This site asks a binder to cover nonpolar patches that lie among acidic side chains, which are costly to strip of water. The target was a YqcC-like domain-containing protein from Vibrio, and the binder was an antibody Fv. All structures and binding changes came from computational prediction, not from lab measurement.

Target sequence: MANNQQMKVFLEQLTGQMRVLQLWQSTRPDKHLLESNQPFAVDTLQPHEWLQWIFIPKMADLIEREMPLPTGFCLTPYFEESWKSNHEYHELIDLIRAIDEECA

Starting design: VH: EVQLVQSGAEVKKPGESLKISCKGSGYDFTLKYIGWVRQMPGKGLEWMGIIFPGGPITLYSPSFQGQVTISADKSITTAYLQWSSLKASDTAMYYCARTLGKSGAQGLGLWGQGTLVTVSS VL: DIVMTQTPLSSPVTLGQPASISCRSSQSLVTVYGKNRLSWLQQRPGQPPRLLIYEASKRASGVPDRFSGSGAGTDFTLKISRVEAEDVGVYYCMQGRHDPHTFGGGTKVEIK

Predicted starting complex, target first:
């Protein structure tokens, strides 16, 4: 689908930027930390960990299964607040805005 | 119908408190930002700040930080702008406006009718 | 804060003739993926503002096609191909690329 293809591009760009900024982890967090019931796993994961281990895999699975993109969430406010003092992450925030706009 | 309806005009004295409201309807209130815009008499538009009611998460223009409080009550789909102590220089029209999309960066697509606040001694 | 400079300050126009409004930003408004975070608002006398154009060139729903936006980066233009009586008002550009968002000073369009 056109929207799913664009989302795949955004997820690849997000992964690439996270690697450049040294936010991409080689070791998965303990299984229990990935099982949070809280939004963005705010009680167990850092924002970049949630992106890497929860969000990106979930979106990739939906794309592989040719499912519609979800529309009941918004990422931008959480990451803007979390990274408001991290000007070096401005391109990550731009990509997150693009992802939200694609999942209108 | 998708709309923002603001509370009515206010006439106040310096030093009084005030809370004006902006009720959104016809859309998911928790998925769009609401901004507040000041227009002083005969002047242009000033961006005061913005709230994402789904958080809530609030960002203020530096000129308004500490001068006003922006808040929201998602159970009644209403955003608020409030002053603890009004000044004569607060006399203006105040608009609420909703962002066009979820990201907050595509512009202000839906506007309330405005609330005129007059502060005189 | 990003400064948005509009010219002219006032644009008296004969009915049926074109009008053109310029907006210049102190920094680029383009995102890393190529979108220009510039919008245009119209404020008719005694009314709240209304969105006309977003992302520099996209018309908002219900906006007549005589309104068009163009430009990129720091220089943007709003054009009205044939001014009608209902187009009287003040036009503002607004940037959404940098926090805080900021407005231009406004351009008054009036019938001469």
């Amino acid at each position: 689908m056109a929207n799913n293809q664009q989302m795949k591009v955004f997820l690849e760009q997000l992964t690439g930027q996270m690697r450049v900024l040294q936010l991409w982890q080689s070791t998965r967090p303990d299984k229990h930390l990935l099982e949070s019931n809280q939004p963005f796993a705010v009680d167990t994961l850092q924002p970049h960990e949630w992106l890497q281990w929860i969000f990106i895999p979930k979106m990739a699975d939906l794309i592989e299964r040719e499912m519609p993109l979800p529309t009941g969430f918004c990422l931008t406010p959480y990451f803007e607040e979390s990274w408001k003092s991290n000007h070096e992450y401005h391109e990550l925030i731009d990509l997150i805005r693009a992802i939200d706009e694609e999942c209108a | 119908e998708v709309q923002l309806v603001q509370s009515g005009a206010e006439v106040k004295k310096p030093g009084e408190s005030l809370k004006i409201s902006c009720k959104g309807s016809g859309y998911d209130f928790t998925l769009k930002y609401i901004g507040w815009v000041r227009q002083m008499p005969g002047k242009g538009l000033e961006w005061m700040g913005i709230i994402f009611p789904g958080g809530p998460i609030t960002l203020y223009s530096p000129s308004f930080q500490g001068q006003v409080t922006i808040s929201a009550d998602k159970s009644i789909t209403t955003a608020y702008l409030q002053w603890s102590s009004l000044k004569a220089s607060d006399t203006a029209m105040y608009y609420c406006a909703r962002t066009l999309g979820k990201s907050g960066a595509q512009g202000l697509g839906l506007w309330g009718q405005g609330t005129l606040v007059t502060v005189s001694s | 804060d990003i400064v948005m400079t509009q010219t002219p300050l006032s644009s008296p126009v004969t009915l049926g003739q074109p009008a053109s409004i310029s907006c210049r930003s102190s920094q680029s408004l383009v995102t890393v993926y190529g979108k220009n975070r510039l919008s245009w608002l119209q404020q008719r006398p005694g009314q709240p503002p209304r969105l006309l154009i977003y992302e520099a060139s996209k018309r908002a729903s219900g906006v007549p096609d005589r309104f068009s936006g163009s430009g990129a980066g720091t220089d943007f233009t709003l054009k009205i191909s044939r001014v009608e009586a209902e187009d009287v008002g003040v036009y503002y550009c607004m940037q959404g690329r940098h926090d805080p968002h900021t407005f231009g000073g406004g351009t008054k369009v009036e019938i001469k």

Numbering is sequential along each chain. Binder residues carry VH or VL, and all others belong to the target.

The first variant was VH p.Gln106Lys + VL p.Thr31Asn. VH Gln106, in CDR-H3, lay against Glu101, while VL Thr31, in CDR-L1, grazed Asp94. Bearing these swaps, the binder was predicted to bind less strongly than the start, which remained the current lead. No reliable pose emerged to explain why.

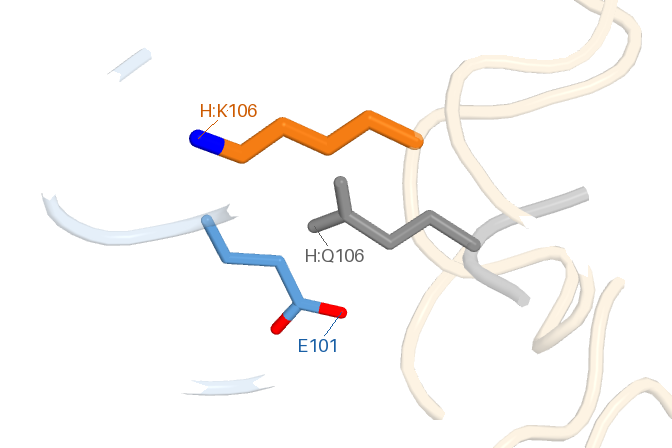
VH p.Gln106Lys overlaid on the earlier pose near Glu101, with the old side chain gray, the new one orange and target residues blue. Only one of the repeated predictions is pictured each time, with dashes for its possible hydrogen bonds; the text follows the consensus of the predictions, so the two can differ.

VH p.Phe52Trp + VH p.Ser103Asn enlarged a CDR-H2 ring resting on Cys74 and Pro77, and a CDR-H3 serine that touched target Arg97 and hydrogen-bonded to Glu101. Given both, the binder was expected to bind worse. Its placement was uncertain, though either larger residue might have crowded the interface.

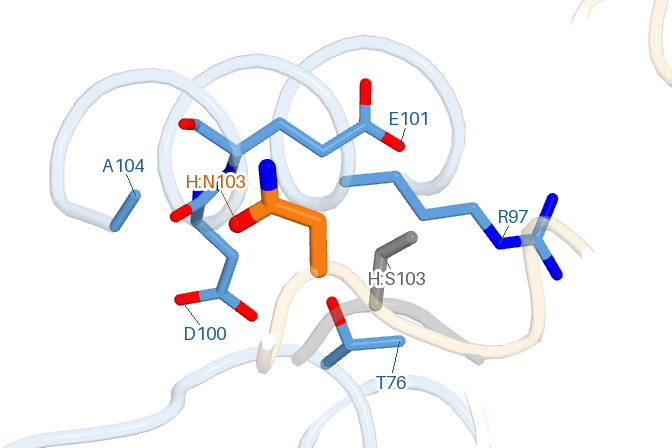
VH p.Ser103Asn overlaid on the earlier pose near target Arg97, Asp100 and Glu101.

VL p.Tyr33Lys + VL p.Arg37Lys altered CDR-L1. The tyrosine had contacted Asp94 and Ala98 and hydrogen-bonded to the Asp94 backbone, and the arginine had formed a salt bridge with Glu101. The modelled interface was less stable, with no dependable pose. Positive charge alone was apparently insufficient here.

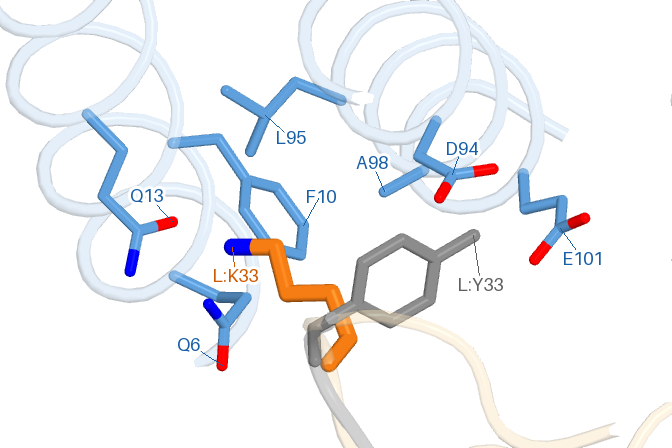
VL p.Tyr33Lys overlaid on the earlier pose near Phe10, Asp94 and Ala98.

VH p.Lys102Tyr replaced a CDR-H3 lysine that touched Ala104 and hydrogen-bonded to the backbone of Phe73 and Cys103. With this swap, predicted binding weakened. The geometry was unresolved, but tyrosine probably could not reproduce an ammonium group's bonds to several backbone carbonyls.

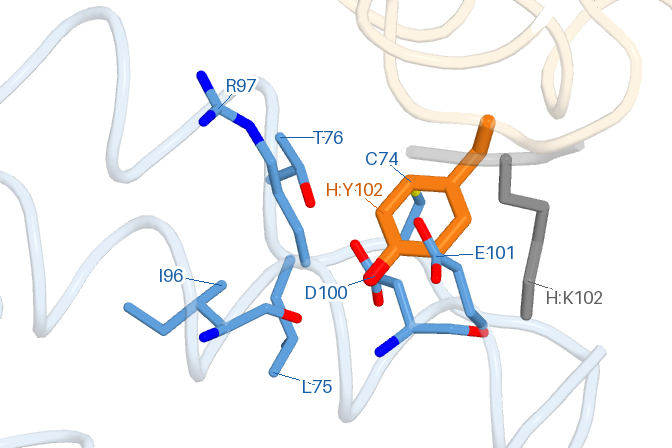
VH p.Lys102Tyr overlaid on the earlier pose near Cys74, Thr76 and Asp100.

VH p.Gln106Lys + VL p.Tyr33Phe changed the glutamine beside Glu101 and took the hydroxyl off the ring at Asp94 and Ala98. So altered, the binder was expected to bind worse. No trustworthy pose resulted. Losing the hydrogen bond to Asp94 may have mattered, but neither swap was tested alone.

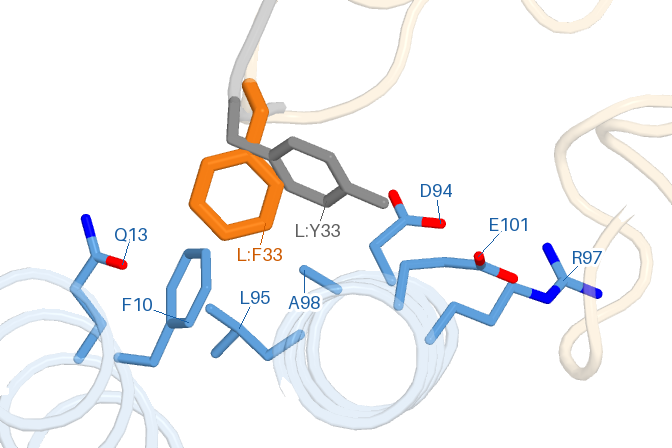
VL p.Tyr33Phe near Phe10, Asp94, Leu95 and Ala98.

VH p.Gln106His + VL p.Arg37Asp changed two neighbours of Glu101, the glutamine against it and the arginine paired with it. The interface was computed to be less stable, and the binder could not be placed reliably. An aspartate facing that glutamate would plausibly repel it.

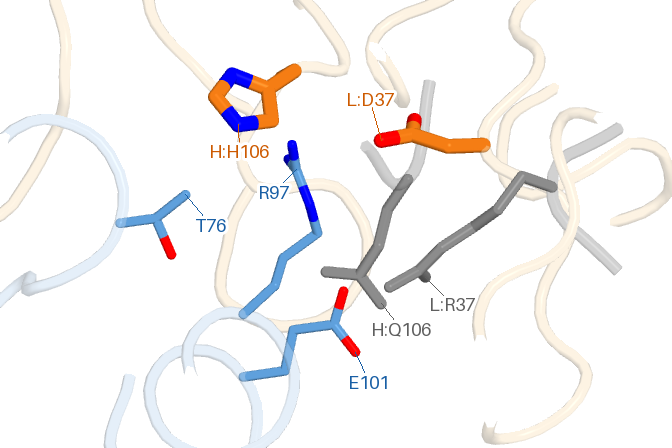
VH p.Gln106His + VL p.Arg37Asp near target Thr76, Arg97 and Glu101.

VH p.Lys102Tyr + VH p.Ser103Thr replaced the lysine bonded to Phe73 and Cys103 and the serine bonded to Glu101. Carrying this pair, the binder was predicted to bind less strongly. The pose was unclear, and threonine evidently did not rescue the tyrosine swap.

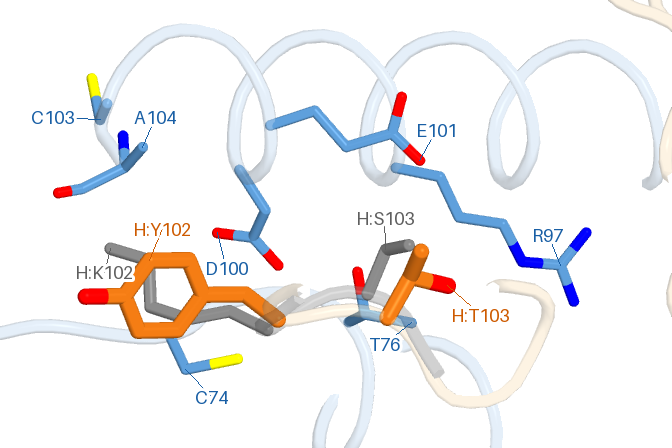
VH p.Lys102Tyr + VH p.Ser103Thr overlaid on the earlier pose near Cys74, Glu101 and Cys103.

VH p.Ile57Phe exchanged a CDR-H2 isoleucine that sat against Pro77 and Glu81. Given this swap, the binder was expected to bind far better, and the variant became the current lead. The ring kept both contacts and reached Glu80, while the VH Thr58 backbone gained a hydrogen bond to Lys84. A better fit along this helix probably outweighed the lost contact between VH Lys102 and Ala104.

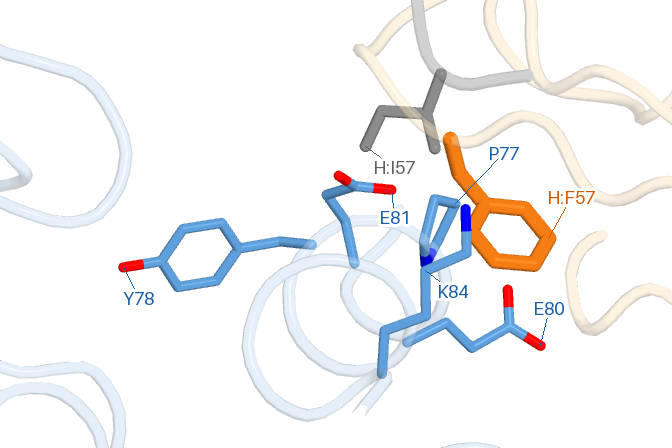
VH p.Ile57Phe near Pro77, Glu80, Glu81 and Lys84.

Next came VH p.Tyr33Ile + VL p.Val32His. The CDR-H1 tyrosine had covered Pro77 and hydrogen-bonded to Glu80, and the CDR-L1 valine had touched Glu91. The predicted interface was far less stable than the current lead's. No credible pose was found. Isoleucine cannot supply that hydrogen bond, though the histidine may also have contributed.

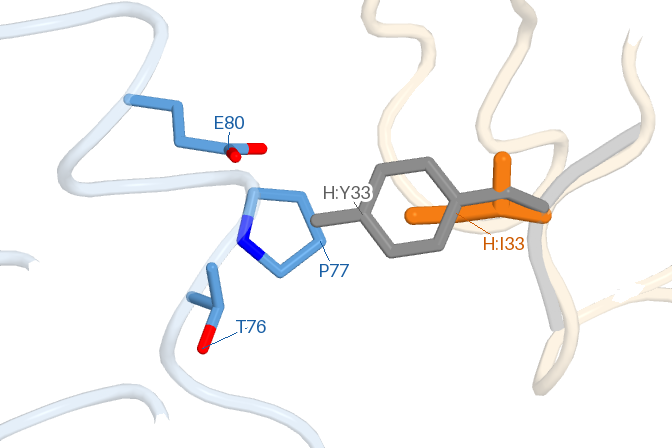
VH p.Tyr33Ile overlaid on the earlier pose near Thr76, Pro77 and Glu80.

VL p.Tyr33Asn + VL p.Arg37Gly shrank the tyrosine, by then lying against Phe10, Asp94, Leu95 and Ala98, and removed the arginine paired with Glu101. With these swaps, modelled binding was far weaker. The asparagine touched Ala98 and hydrogen-bonded to Glu101, but the glycine made no lasting contact. Glu101 also lost its salt bridge with VL Lys35 and its contact with VH Gln106, which probably left its charge poorly compensated.

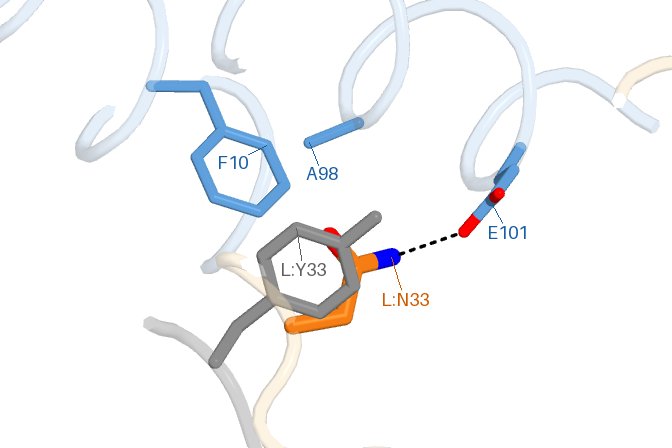
VL p.Tyr33Asn near Phe10, Ala98 and Glu101, with the old binder overlaid on the new pose.

VH p.Lys32Arg + VL p.Tyr33Ile changed a CDR-H1 lysine without persistent target contacts and that same tyrosine over Phe10, Asp94, Leu95 and Ala98. Given the pair, the binder was expected to bind better, and both swaps were carried forward. The isoleucine touched Phe10 and Ala98, VH Arg32 still had no regular partner, and VL Arg97 in CDR-L3 gained a hydrogen bond to His90. A compact hydrophobe may suit this patch, although the two swaps were never separated.

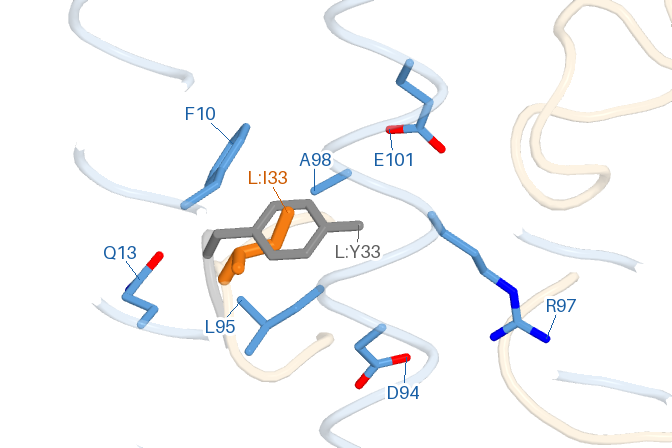
VL p.Tyr33Ile near Phe10, Asp94, Leu95 and Ala98.

VH p.Phe57Pro replaced the ring spanning Pro77, Glu80 and Glu81. The resulting interface was predicted to be less stable than the current lead's. Proline reached only Pro77, and the bond from VH Thr58 to Lys84 disappeared. Its short reach and constrained backbone were likely causes.

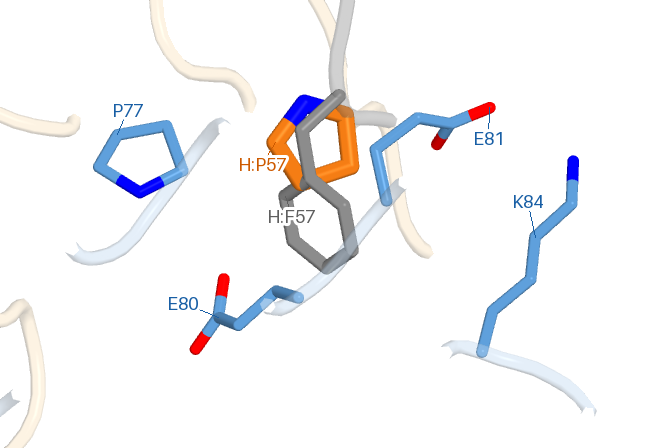
VH p.Phe57Pro near Pro77, Glu80, Glu81 and Lys84.

VH p.Pro56Tyr + VH p.Phe57Lys changed a CDR-H2 proline that only brushed Glu81, along with the ring on Pro77, Glu80 and Glu81. Bearing both, the binder was predicted to bind more strongly and became the current lead. VH Tyr56 settled against Phe40, Pro77 and Tyr78, while VH Lys57 lay along Pro77 and formed a salt bridge with Glu80. VH Lys102 gained a hydrogen bond to the Thr71 backbone, and VH Thr58 lost its bond to Lys84. Aromatic packing and charge pairing may both have helped.

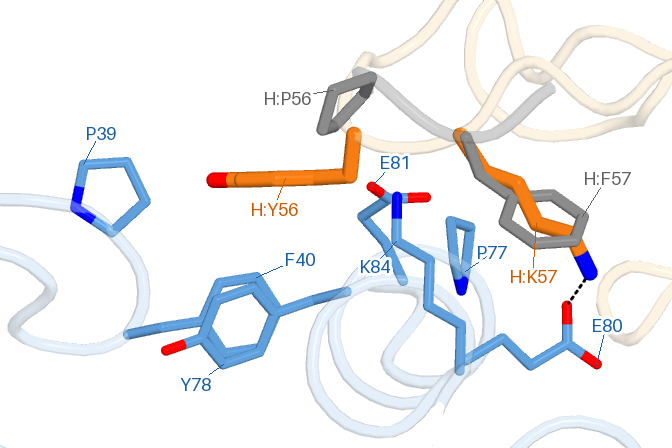
VH p.Pro56Tyr + VH p.Phe57Lys near Phe40, Pro77, Tyr78 and Glu80.

VH p.Tyr56Trp + VH p.Lys102Val enlarged the ring on Phe40, Pro77 and Tyr78 and removed the lysine bonded to the backbone of Thr71, Phe73 and Cys103. So changed, the binder was expected to bind far worse. The pose shifted. Tryptophan added a contact with Val42, but valine touched only Asp100, and VH Leu31 left Phe73. The lost backbone bonds were a plausible cause, consistent with VH p.Lys102Tyr, though the larger ring may have shared the blame.

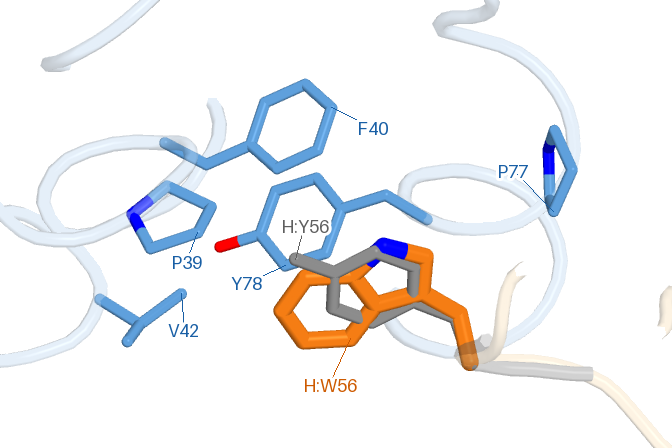
VH p.Tyr56Trp near Phe40, Val42, Pro77 and Tyr78.

VH p.Phe52Arg + VL p.Thr31Pro replaced the ring on Cys74 and Pro77 and a threonine by then resting on Asp94. The computed interface was far less stable, and no convincing pose remained. Charge on a nonpolar patch, a proline distorting CDR-L1, or both could have been responsible.

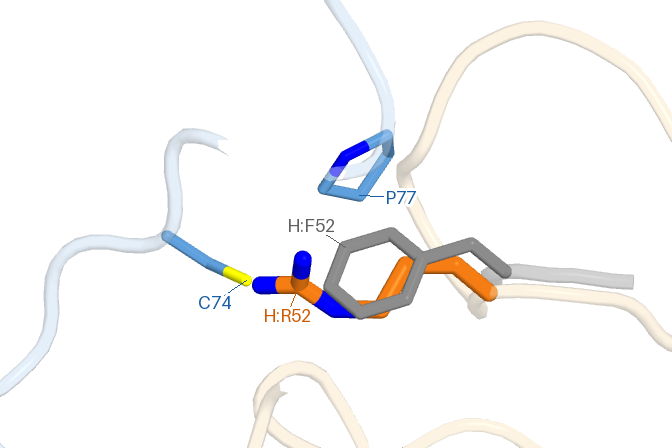
VH p.Phe52Arg near Cys74 and Pro77.

VH p.Lys57Trp exchanged the lysine that lay along Pro77 and paired with Glu80. With this swap, the binder was predicted to bind far less strongly. Tryptophan touched Pro77, Glu80 and Glu81, as phenylalanine had, but the salt bridge was gone and VH Tyr56 lost contact with Phe40. Beside that tyrosine, a slender cation apparently fitted better than a bulky ring.

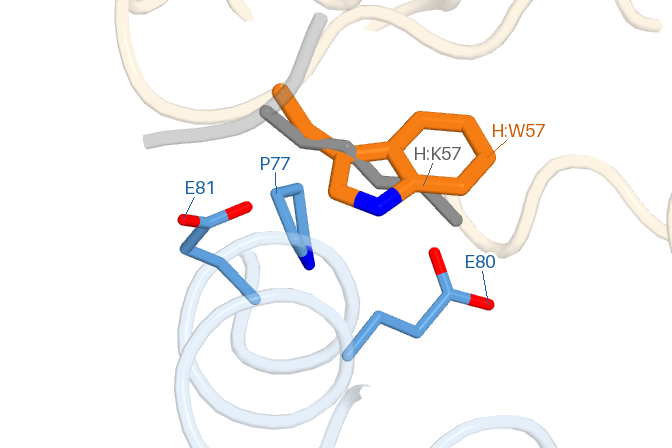
VH p.Lys57Trp near Pro77, Glu80 and Glu81.

The best design overall was VH p.Lys32Arg + VH p.Pro56Tyr + VH p.Ile57Lys + VL p.Tyr33Ile. It had a confidently modelled interface and was predicted to bind far better than the start.

Final design: VH: EVQLVQSGAEVKKPGESLKISCKGSGYDFTLRYIGWVRQMPGKGLEWMGIIFPGGYKTLYSPSFQGQVTISADKSITTAYLQWSSLKASDTAMYYCARTLGKSGAQGLGLWGQGTLVTVSS VL: DIVMTQTPLSSPVTLGQPASISCRSSQSLVTVIGKNRLSWLQQRPGQPPRLLIYEASKRASGVPDRFSGSGAGTDFTLKISRVEAEDVGVYYCMQGRHDPHTFGGGTKVEIK

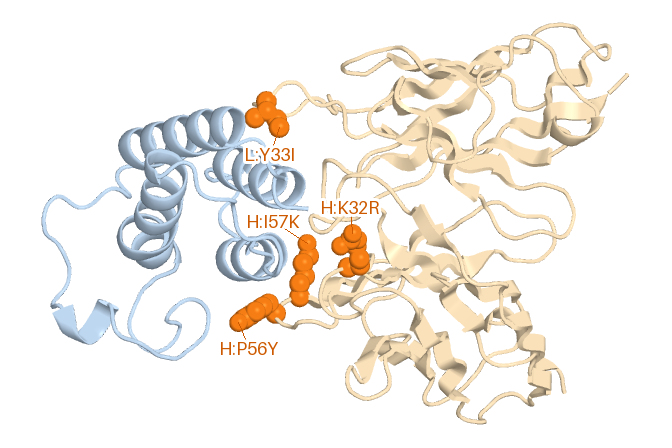
The final complex, with the target pale blue, the binder pale orange and side chains that differ from the start as orange spheres.

The predictions favored aromatic side chains around Pro77, with VH Phe52 also covering Cys74, VH Tyr56 reaching Phe40 and Tyr78, and VH Tyr33 hydrogen-bonding to Glu80. They favored cations with specific partners: VH Lys57 at Glu80, VH Lys102 at the backbone of Thr71, Phe73 and Cys103, and VL Arg37 at Glu101. VL Lys35 and VL Arg97 added salt bridges to Glu101 and Asp94, respectively, but were never varied. The preferred design also placed hydrophobic VL Ile33 on Phe10 and Ala98, and small, polar VH Ser103 at Glu101.

Only VH positions 57 and 102 were changed alone, so the other preferences are less certain. Within that limit, the predictions argued against proline or tryptophan at VH 57, replacing VH Lys102, putting charge or extra bulk at VH 52, and depriving Glu101 of its positive partners.